Questions on a nanobody and a bacterial YceI-like protein

Our starting design is a nanobody modelled against a bacterial lipid/polyisoprenoid-binding YceI-like domain-containing protein.

Target sequence: MSTLTVRVSSTLLALALASVACNNNPTAGKTQAKTSEAVTPAPAAAPSENTQTIPLTKASGKVGFVGAKVTDKHEGSFADYSGSITLVDGAVEKSSVKVTIDIKSLEIEPDKLKSHLLSPDLFDSEKFPTSEFASTKIAPADGGKYEVTGNLTLHGVTKSISFPAEIAVSPSAVTVKAEFGINRKDFGIVYPGMPDDLIKDDVLIQLDLKADRS

Starting nanobody: EVQVVESGGGLVQPGGSLRLSCAASGFSFNDDNYLVAWYRQAPGNQHERVAIITNGGSANYRDSVKGRFTISRDNAKNTGYLQMNSLKSEDTAVYYCATIQMSDDDWLKVVFYWGQGTQVTVSS

Modelled complex:
């Protein structure tokens, strides 16, 4: 899901798109990922003849997020990430994914906000330069979607998350679209001295990826 | 120095009305990016925000006061207001005005300036 129009007036740092003037929660009406303690992955199965490793690169698409204050929302994305999809028998539910995200590749404006997010107050990118996701289970779910479960390491904290995703496999590509909320405090990302109700704990994650199979 | 002073509290019967005022000094609502918010705290309860208004006039309300309370601001007078109608006994609390300074270049950076509070008592 792309952002609603972000409008910044010359008189305000943040202007909520408030045609209804009431709801600025970026995860309203969206699925919240189920978060639990990290899961020890099962040992890898022996490769089969129908196993294909498909690279994920920064050309594969968007890894984005939306954070919010009570007054407005703010989008960001990560420009540099890498990983792979291990596709088994062309079957999504037998397959797995690993992704590593370079935290310093954060794209967000203005520059001072970017610097603040990368600082020890938030991502602490000097201490935790990468975020990693490794799937542990992919299962069919309602509506022709899949439930993807895996260990997310973010800010040095590893948790298992489960979220719905649209996943399609064609001869030429694997596509993944997902939009789900996480709670930044589950990963130790807190902002000291700020009332919780001004800056929302929930962050919307937005994935729109295409991995070429050739 | 930044100062925030509330006024307008008092004793009122259920169903009555009060108008709280929040006078700010040491900055200009026109020249700076400030939010105005009203918080309240009843004995034994945590602080809660009842209303907030942006420099441009967009407002948000706690569900329990929506439709009864109206927040407004007069930027030329550096003053915020909370009109409280149809008051209920559960609205009894100390009401605090906060002015919240927003940074032009760091979306995350805010500074709160609090008033001393004004008592609102709703009783028969």
């Amino acid at each position: 899901m792309s952002t609603l129009t972000v409008r910044v007036s010359s008189t305000l740092l943040a202007l909520a798109l408030a045609s209804v003037a009431c709801n600025n929660n970026p995860t309203a009406g969206k699925t919240q990922a189920k978060t639990s303690e990290a899961v020890t992955p099962a040992p890898a199965a022996a490769p089969s003849e129908n196993t294909q490793t498909i690279p994920l690169t920064k050309a594969s698409g968007k890894v984005g997020f939306v954070g919010a204050k009570v007054t407005d929302k703010h989008e960001g994305s990560f420009a540099d990430y890498s990983g792979s999809i291990t596709l088994v028998d062309g079957a999504v539910e037998k397959s797995s994914v690993k992704v590593t995200i370079d935290i310093k590749s954060l794209e967000i404006e203005p520059d001072k906000l970017k610097s603040h997010l990368l600082s020890p107050d938030l991502f602490d990118s000097e201490k935790f330069p990468t975020s990693e996701f490794a799937s542990t289970k992919i299962a069919p779910a309602d509506g022709g979607k899949y439930e993807v479960t895996g260990n997310l390491t973010l800010h040095g904290v590893t948790k298992s998350i489960s979220f719905p995703a649209e996943i399609a496999v064609s001869p030429s590509a694997v596509t993944v679209k997902a939009e789900f909320g996480i709670n930044r405090k589950d990963f130790g990302i807190v902002y000291p001295g700020m009332p919780d109700d001004l800056i929302k704990d929930d962050v919307l994650i937005q994935l729109d990826l295409k991995a070429d199979r050739s | 120095e930044v100062q925030v002073v509330e006024s307008g509290g008092g004793l009122v019967q259920p169903g009555g009305s009060l108008r709280l005022s929040c006078a700010a000094s040491g900055f200009s609502f026109n020249d700076d990016n400030y939010l105005v918010a009203w918080y309240r705290q009843a004995p034994g309860n945590q602080h809660e925000r009842v209303a907030i208004i942006t420099n441009g006039g967009s407002a948000n309300y706690r569900d329990s006061v929506k439709g009864r309370f109206t927040i407004s601001r007069d930027n030329a007078k550096n003053t915020g207001y909370l009109q409280m109608n149809s008051l209920k006994s559960e609205d009894t609390a100390v009401y605090y005005c906060a002015t919240i300074q927003m940074s032009d270049d760091d979306w995350l950076k805010v500074v709160f300036y609090w008033g001393q509070g004004t008592q609102v008592t709703v009783s028969s």

Numbering runs sequentially along each chain, without an antibody scheme. Every structure and every effect on binding here is computed rather than measured.

The binder leans mostly on CDR3. Its W107 lies against target K69, H74 and their neighbours, L108 sits among L113, H116, L117, L122, Y191 and I199, and V110 and F112 cover M194 and L198. Binder D105 and framework R49 form salt bridges with target K112 and D197, respectively. Each variant is built on the best design so far, the baseline.

Q: What's the likely effect of S58R with M102E?

A: A predicted gain in binding, and both are kept. In CDR2, R58 reaches target C22 and hydrogen-bonds to the T71 backbone, where serine had no lasting contact. In CDR3, E102 turns packing against target K69 into a salt bridge, despite the nearby negative D72. Either mutation could be responsible.

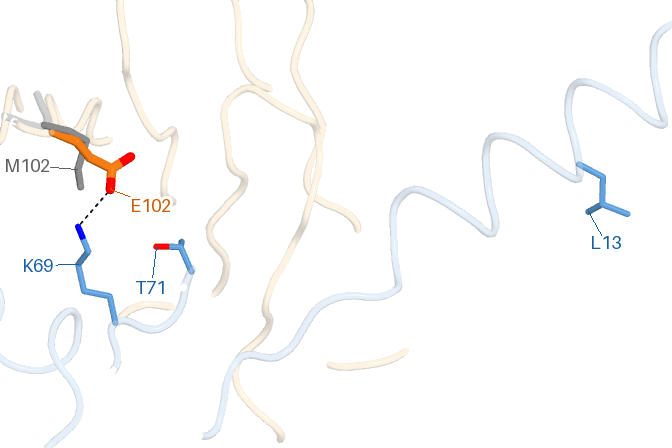
M102E beside target L13, K69 and T71, with the old side chain gray, the new one orange and target residues blue. Dashes in these pictures mark polar contacts in a single prediction; the text counts only contacts that most of the models share.

Q: What do L35I, R58K, A59L and D106T do to the strength of the complex?

A: They are predicted to weaken it greatly, so the baseline stands. Previously, binder L35 in CDR1 and R58 met target T71, while D106 hydrogen-bonded to H116. The variant cannot be placed reliably, so contacts cannot identify the cause.

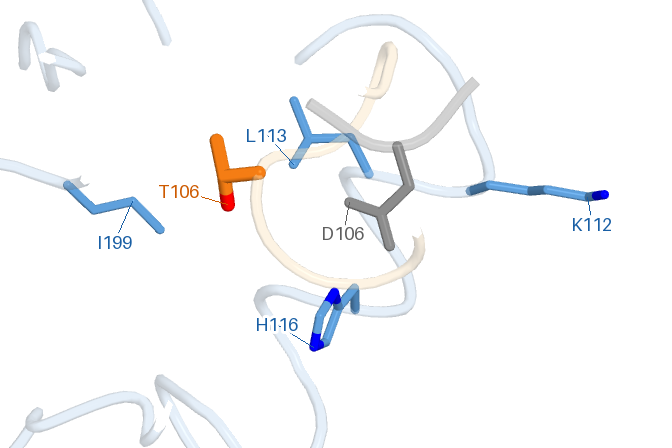
D106T laid onto the earlier pose, with target K112, L113, H116 and I199.

Q: Can you explain what R58M, A59F, N60H and D104L do to binding?

A: They leave predicted binding about unchanged and are dropped. Binder F59 goes beyond alanine's glancing contact, packing along target S19 to A21 and adding backbone hydrogen bonds. However, M58 loses the bond to target T71, and H60 loosens the contact with V70. Position 104 hardly participates. Gains and losses may cancel.

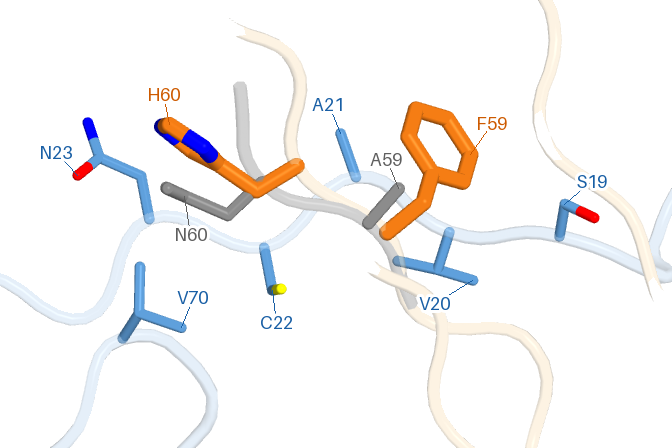
A59F and N60H with target S19 through N23 and V70.

Q: My colleague wonders how the T54S, W107N, L108Y variant compares with the baseline. What is your opinion?

A: It is predicted to bind far more poorly and is discarded. It alters binder T54, which rested on target T71, and both broadly contacting CDR3 residues. Tyrosine may be too large for leucine's pocket, but without a dependable structure that remains a guess.

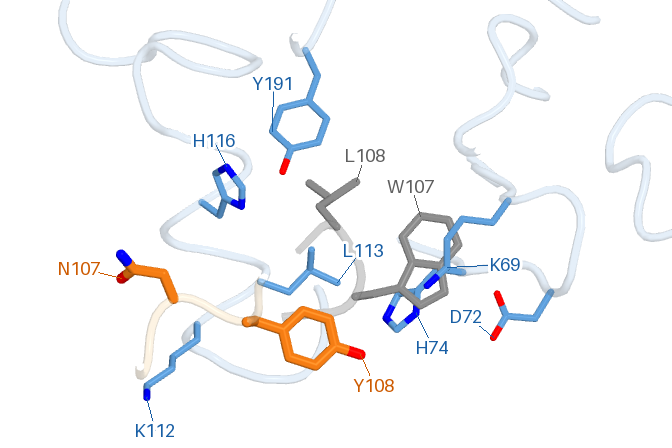
L108Y and W107N laid onto the earlier pose, near target K69, H74, L113 and Y191.

Q: What's the likely effect of L35H, R58L, I100L and E102W?

A: A predicted loss, leaving the baseline in place. Binder W102 gains packing and a hydrogen bond to target T71 but gives up the K69 salt bridge. L58 loses arginine's hydrogen bond, L100 loses a faint contact, and H35 still meets target T71. Added bulk apparently fails to repay the lost polar interactions.

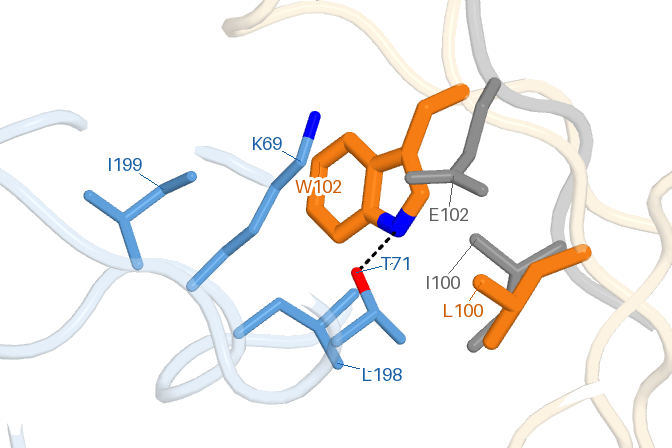
E102W and I100L with target K69, T71, L198 and I199.

Q: What do R58I, A59T and W107S do to the strength of the complex?

A: They strengthen it in the model, giving a new baseline. Yet I58 and T59 make no stable contact, and S107 trades tryptophan's broad footprint for target K112 and H116. Elsewhere, binder Y39 gains target M194 and D197, and E102 is no longer close to D72. These indirect changes may account for what the mutated positions do not.

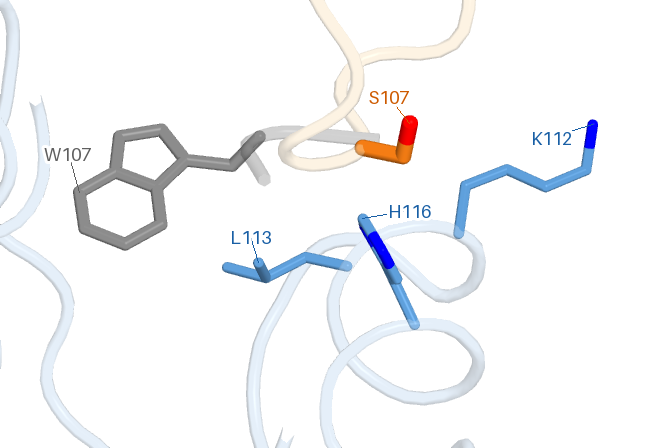
W107S with target K112, L113 and H116, the old binder laid onto the new pose.

Q: Can you explain what L35N and L108I do to binding?

A: They impair predicted binding, and neither is kept. Binder N35 only grazes target T71, where leucine packed. I108 reaches target K69 and Y191 but loses L122 and the backbone hydrogen bond that L108 makes to H116 in this baseline. Shape may matter here as well as hydrophobicity.

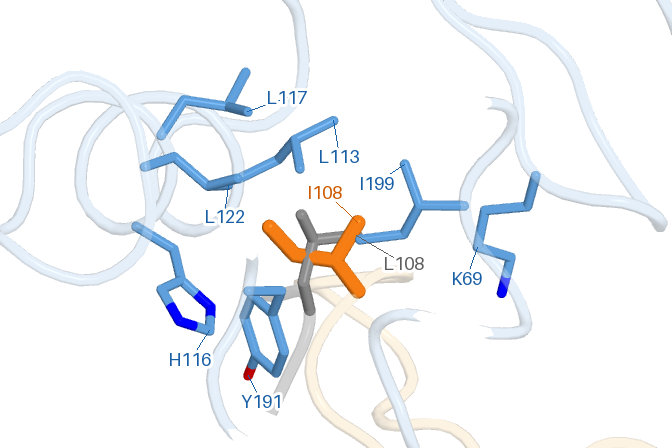
L108I among target K69, L113, H116, L122 and Y191.

Q: My colleague asks whether N33R, N60E, D105E and V110K together tighten or loosen binding. Your view?

A: They are predicted to loosen it, so the baseline holds. Binder E60 turns a faint contact with target K200 into a salt bridge, but E105 slips from K112 and K110 loses P195. Position 33 stays out of contact. Placing lysine's charge against the nonpolar target L198 may be costly.

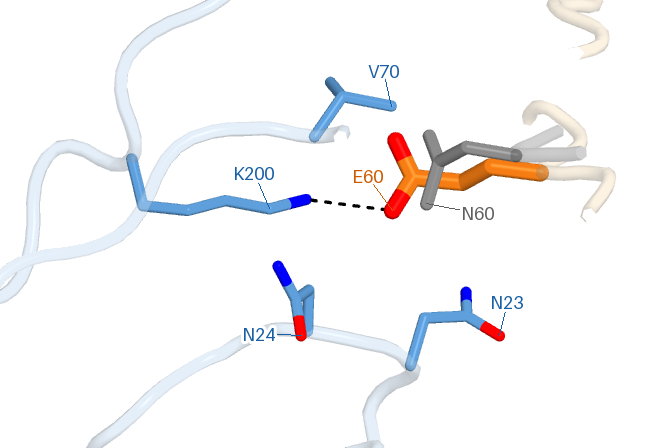
N60E with target N23, N24, V70 and K200.

Q: What's the likely effect of I58R, N60E, K109L and V110N?

A: A predicted gain, and all are carried forward. The binder shifts, and the restored R58 hydrogen-bonds to the backbone of target C22 and V70, as isoleucine's side chain cannot. E60 again pairs with target K200, L109 settles against H116, and N110 gives up P195 but bonds to K69. Since E60 also appeared in the preceding variant, its salt bridge alone does not decide the outcome.

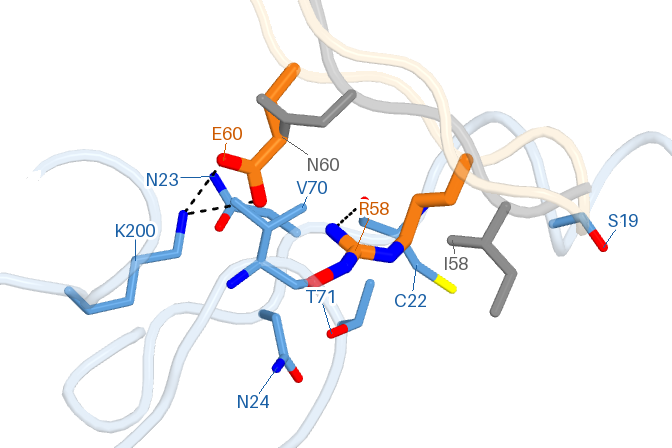
I58R and N60E with target C22, V70, T71 and K200.

Q: What do T59F, D105I and L108Y do to the strength of the complex?

A: They weaken it sharply in the model and are dropped. The binder moves, with Y108 out of leucine's hydrophobic pocket and beside target S115 and S119. I105 cannot keep the salt bridge to target K112. New contacts, including F59 against target A21, apparently fail to compensate.

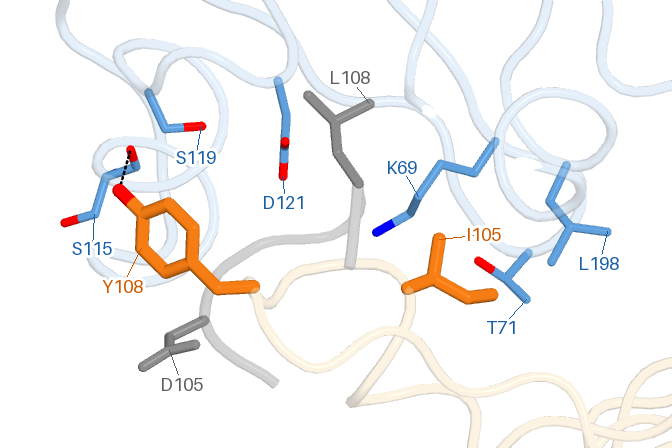
L108Y and D105I with target K69, S115, S119 and L198, the old binder laid onto the new pose.

Q: Can you explain what L35F, S107N and L108Y do to binding?

A: They severely impair predicted binding, and the baseline stays. Binder L35 had met target T71, and S107 had bonded to K69 and H74, but no trustworthy arrangement now emerges. L108Y again accompanies a large loss, which casts suspicion on it, although it has never been changed alone.

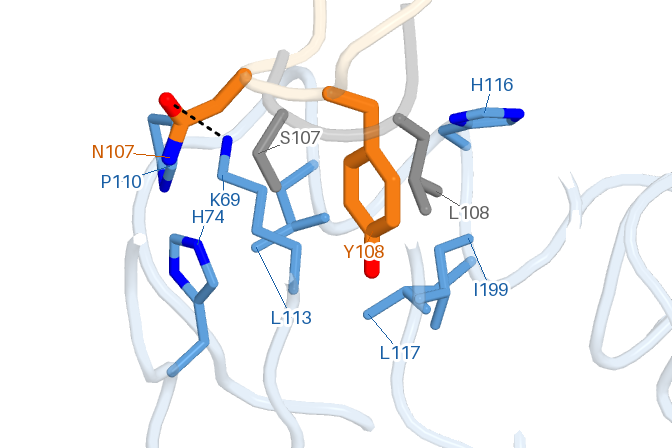
L108Y and S107N with target K69, H74, L113, H116 and I199.

Q: My colleague is unsure how the G57Y, I100L, E102Q, D105Q variant fares. What would you say?

A: It is expected to bind much more poorly and is set aside. Binder G57 lay near target S19 and V20, and I100 rested on L198. The glutamines remove the charges that paired with target K69 and K112, a plausible cause, though the new contacts are too uncertain to read.

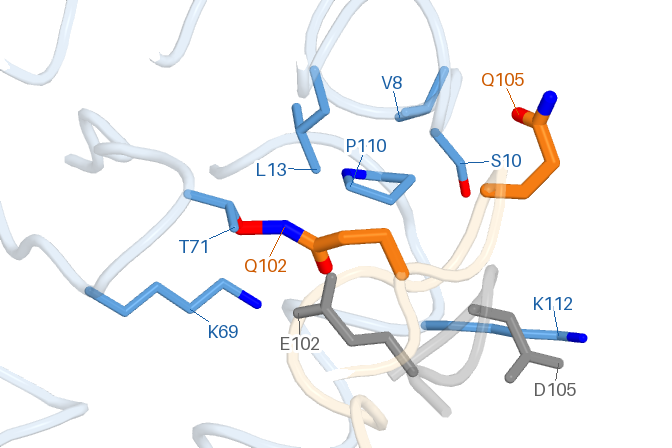
E102Q and D105Q with target K69, T71, P110 and K112.

Q: What's the likely effect of T54L with D105V?

A: A large predicted loss, so neither is retained. Valine cannot replace aspartate's salt bridge to target K112, and leucine may crowd target T71, where threonine fitted. With no reliable placement of the binder, both explanations are tentative.

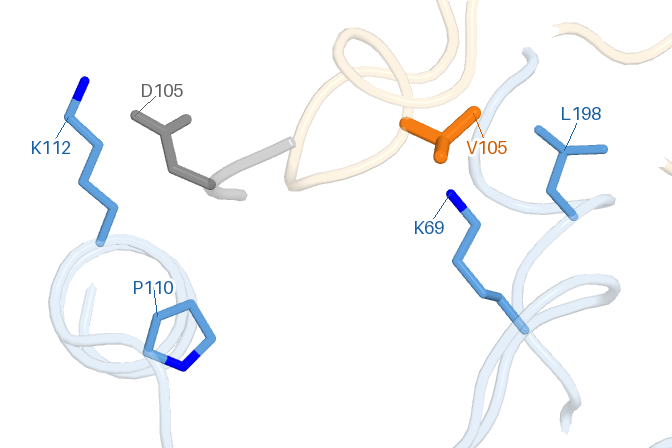
D105V laid onto the earlier pose, with target K69, P110, K112 and L198.

Q: What do N30S, D104P and D105E do to the strength of the complex?

A: They are predicted to strengthen it, and this becomes the baseline. The binder repositions, with E105 preserving the salt bridge to target K112. Positions 30 and 104 have no persistent contact before or after. Proline might stiffen CDR3 usefully, but the contacts at these positions do not explain the gain.

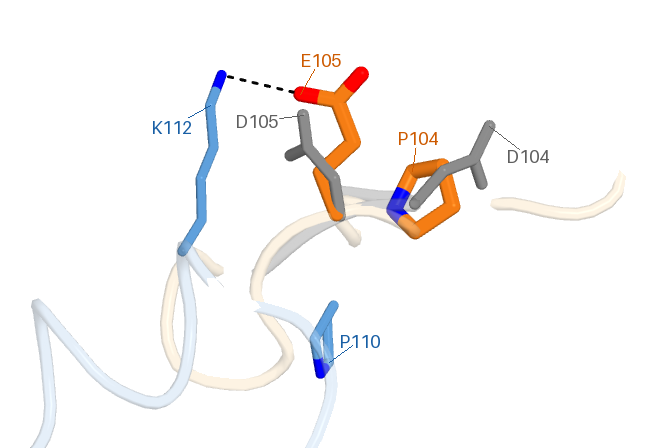
D105E and D104P with target P110 and K112.

Q: Can you explain what L35I, E60G and D106R do to binding?

A: They greatly impair predicted binding and are rejected, with no convincing pose to inspect. I35 reshapes a side chain that touched target T71, and G60 removes the one that engaged N23, N24 and K200. R106 replaces an aspartate bonded to target H116 and might be repelled by K112.

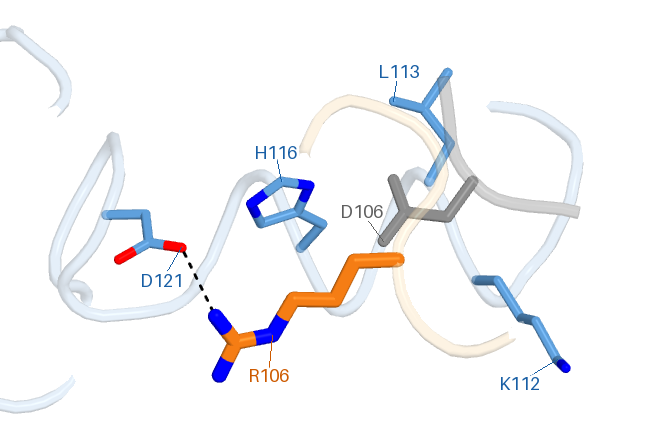
D106R with target K112, L113, H116 and D121.

The best design overall carries N30S, S58R, A59T, N60E, M102E, D104P, D105E, W107S, K109L and V110N. It is predicted to bind far better than the start, through a confidently modelled interface.

Final nanobody: EVQVVESGGGLVQPGGSLRLSCAASGFSFSDDNYLVAWYRQAPGNQHERVAIITNGGRTEYRDSVKGRFTISRDNAKNTGYLQMNSLKSEDTAVYYCATIQESPEDSLLNVFYWGQGTQVTVSS

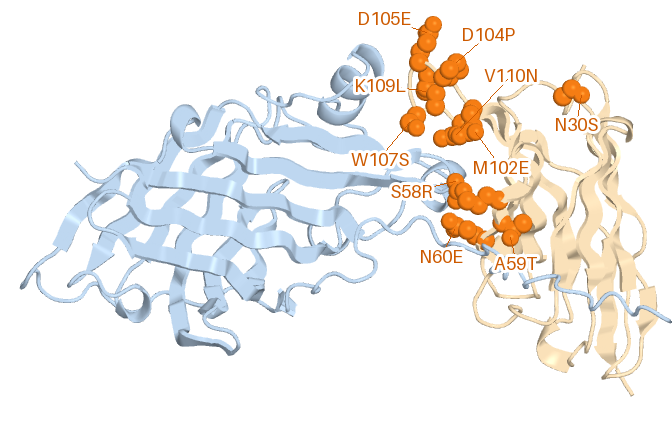
The final complex, target pale blue and binder pale orange, with side chains that differ from the start as orange spheres.

So what does this target want? The predictions favor leucine at binder position 108, in the pocket lined by target L113, L117, L122 and Y191, with binder Y39, F112 and W114 covering the area around target M194. They favor acidic side chains at binder 60, 102 and 105, facing target K200, K69 and K112. Binder R49 pairs with target D197, D106 bonds to H116, R58 reaches the target backbone, and L35, I52 and T54 pack around target V70 and T71. Small polar residues serve at binder 107 and 110.

The predictions argue against tyrosine at 108, removing those acidic charges, or replacing L35. Because the mutations always came in groups, each preference is an inference from recurring patterns.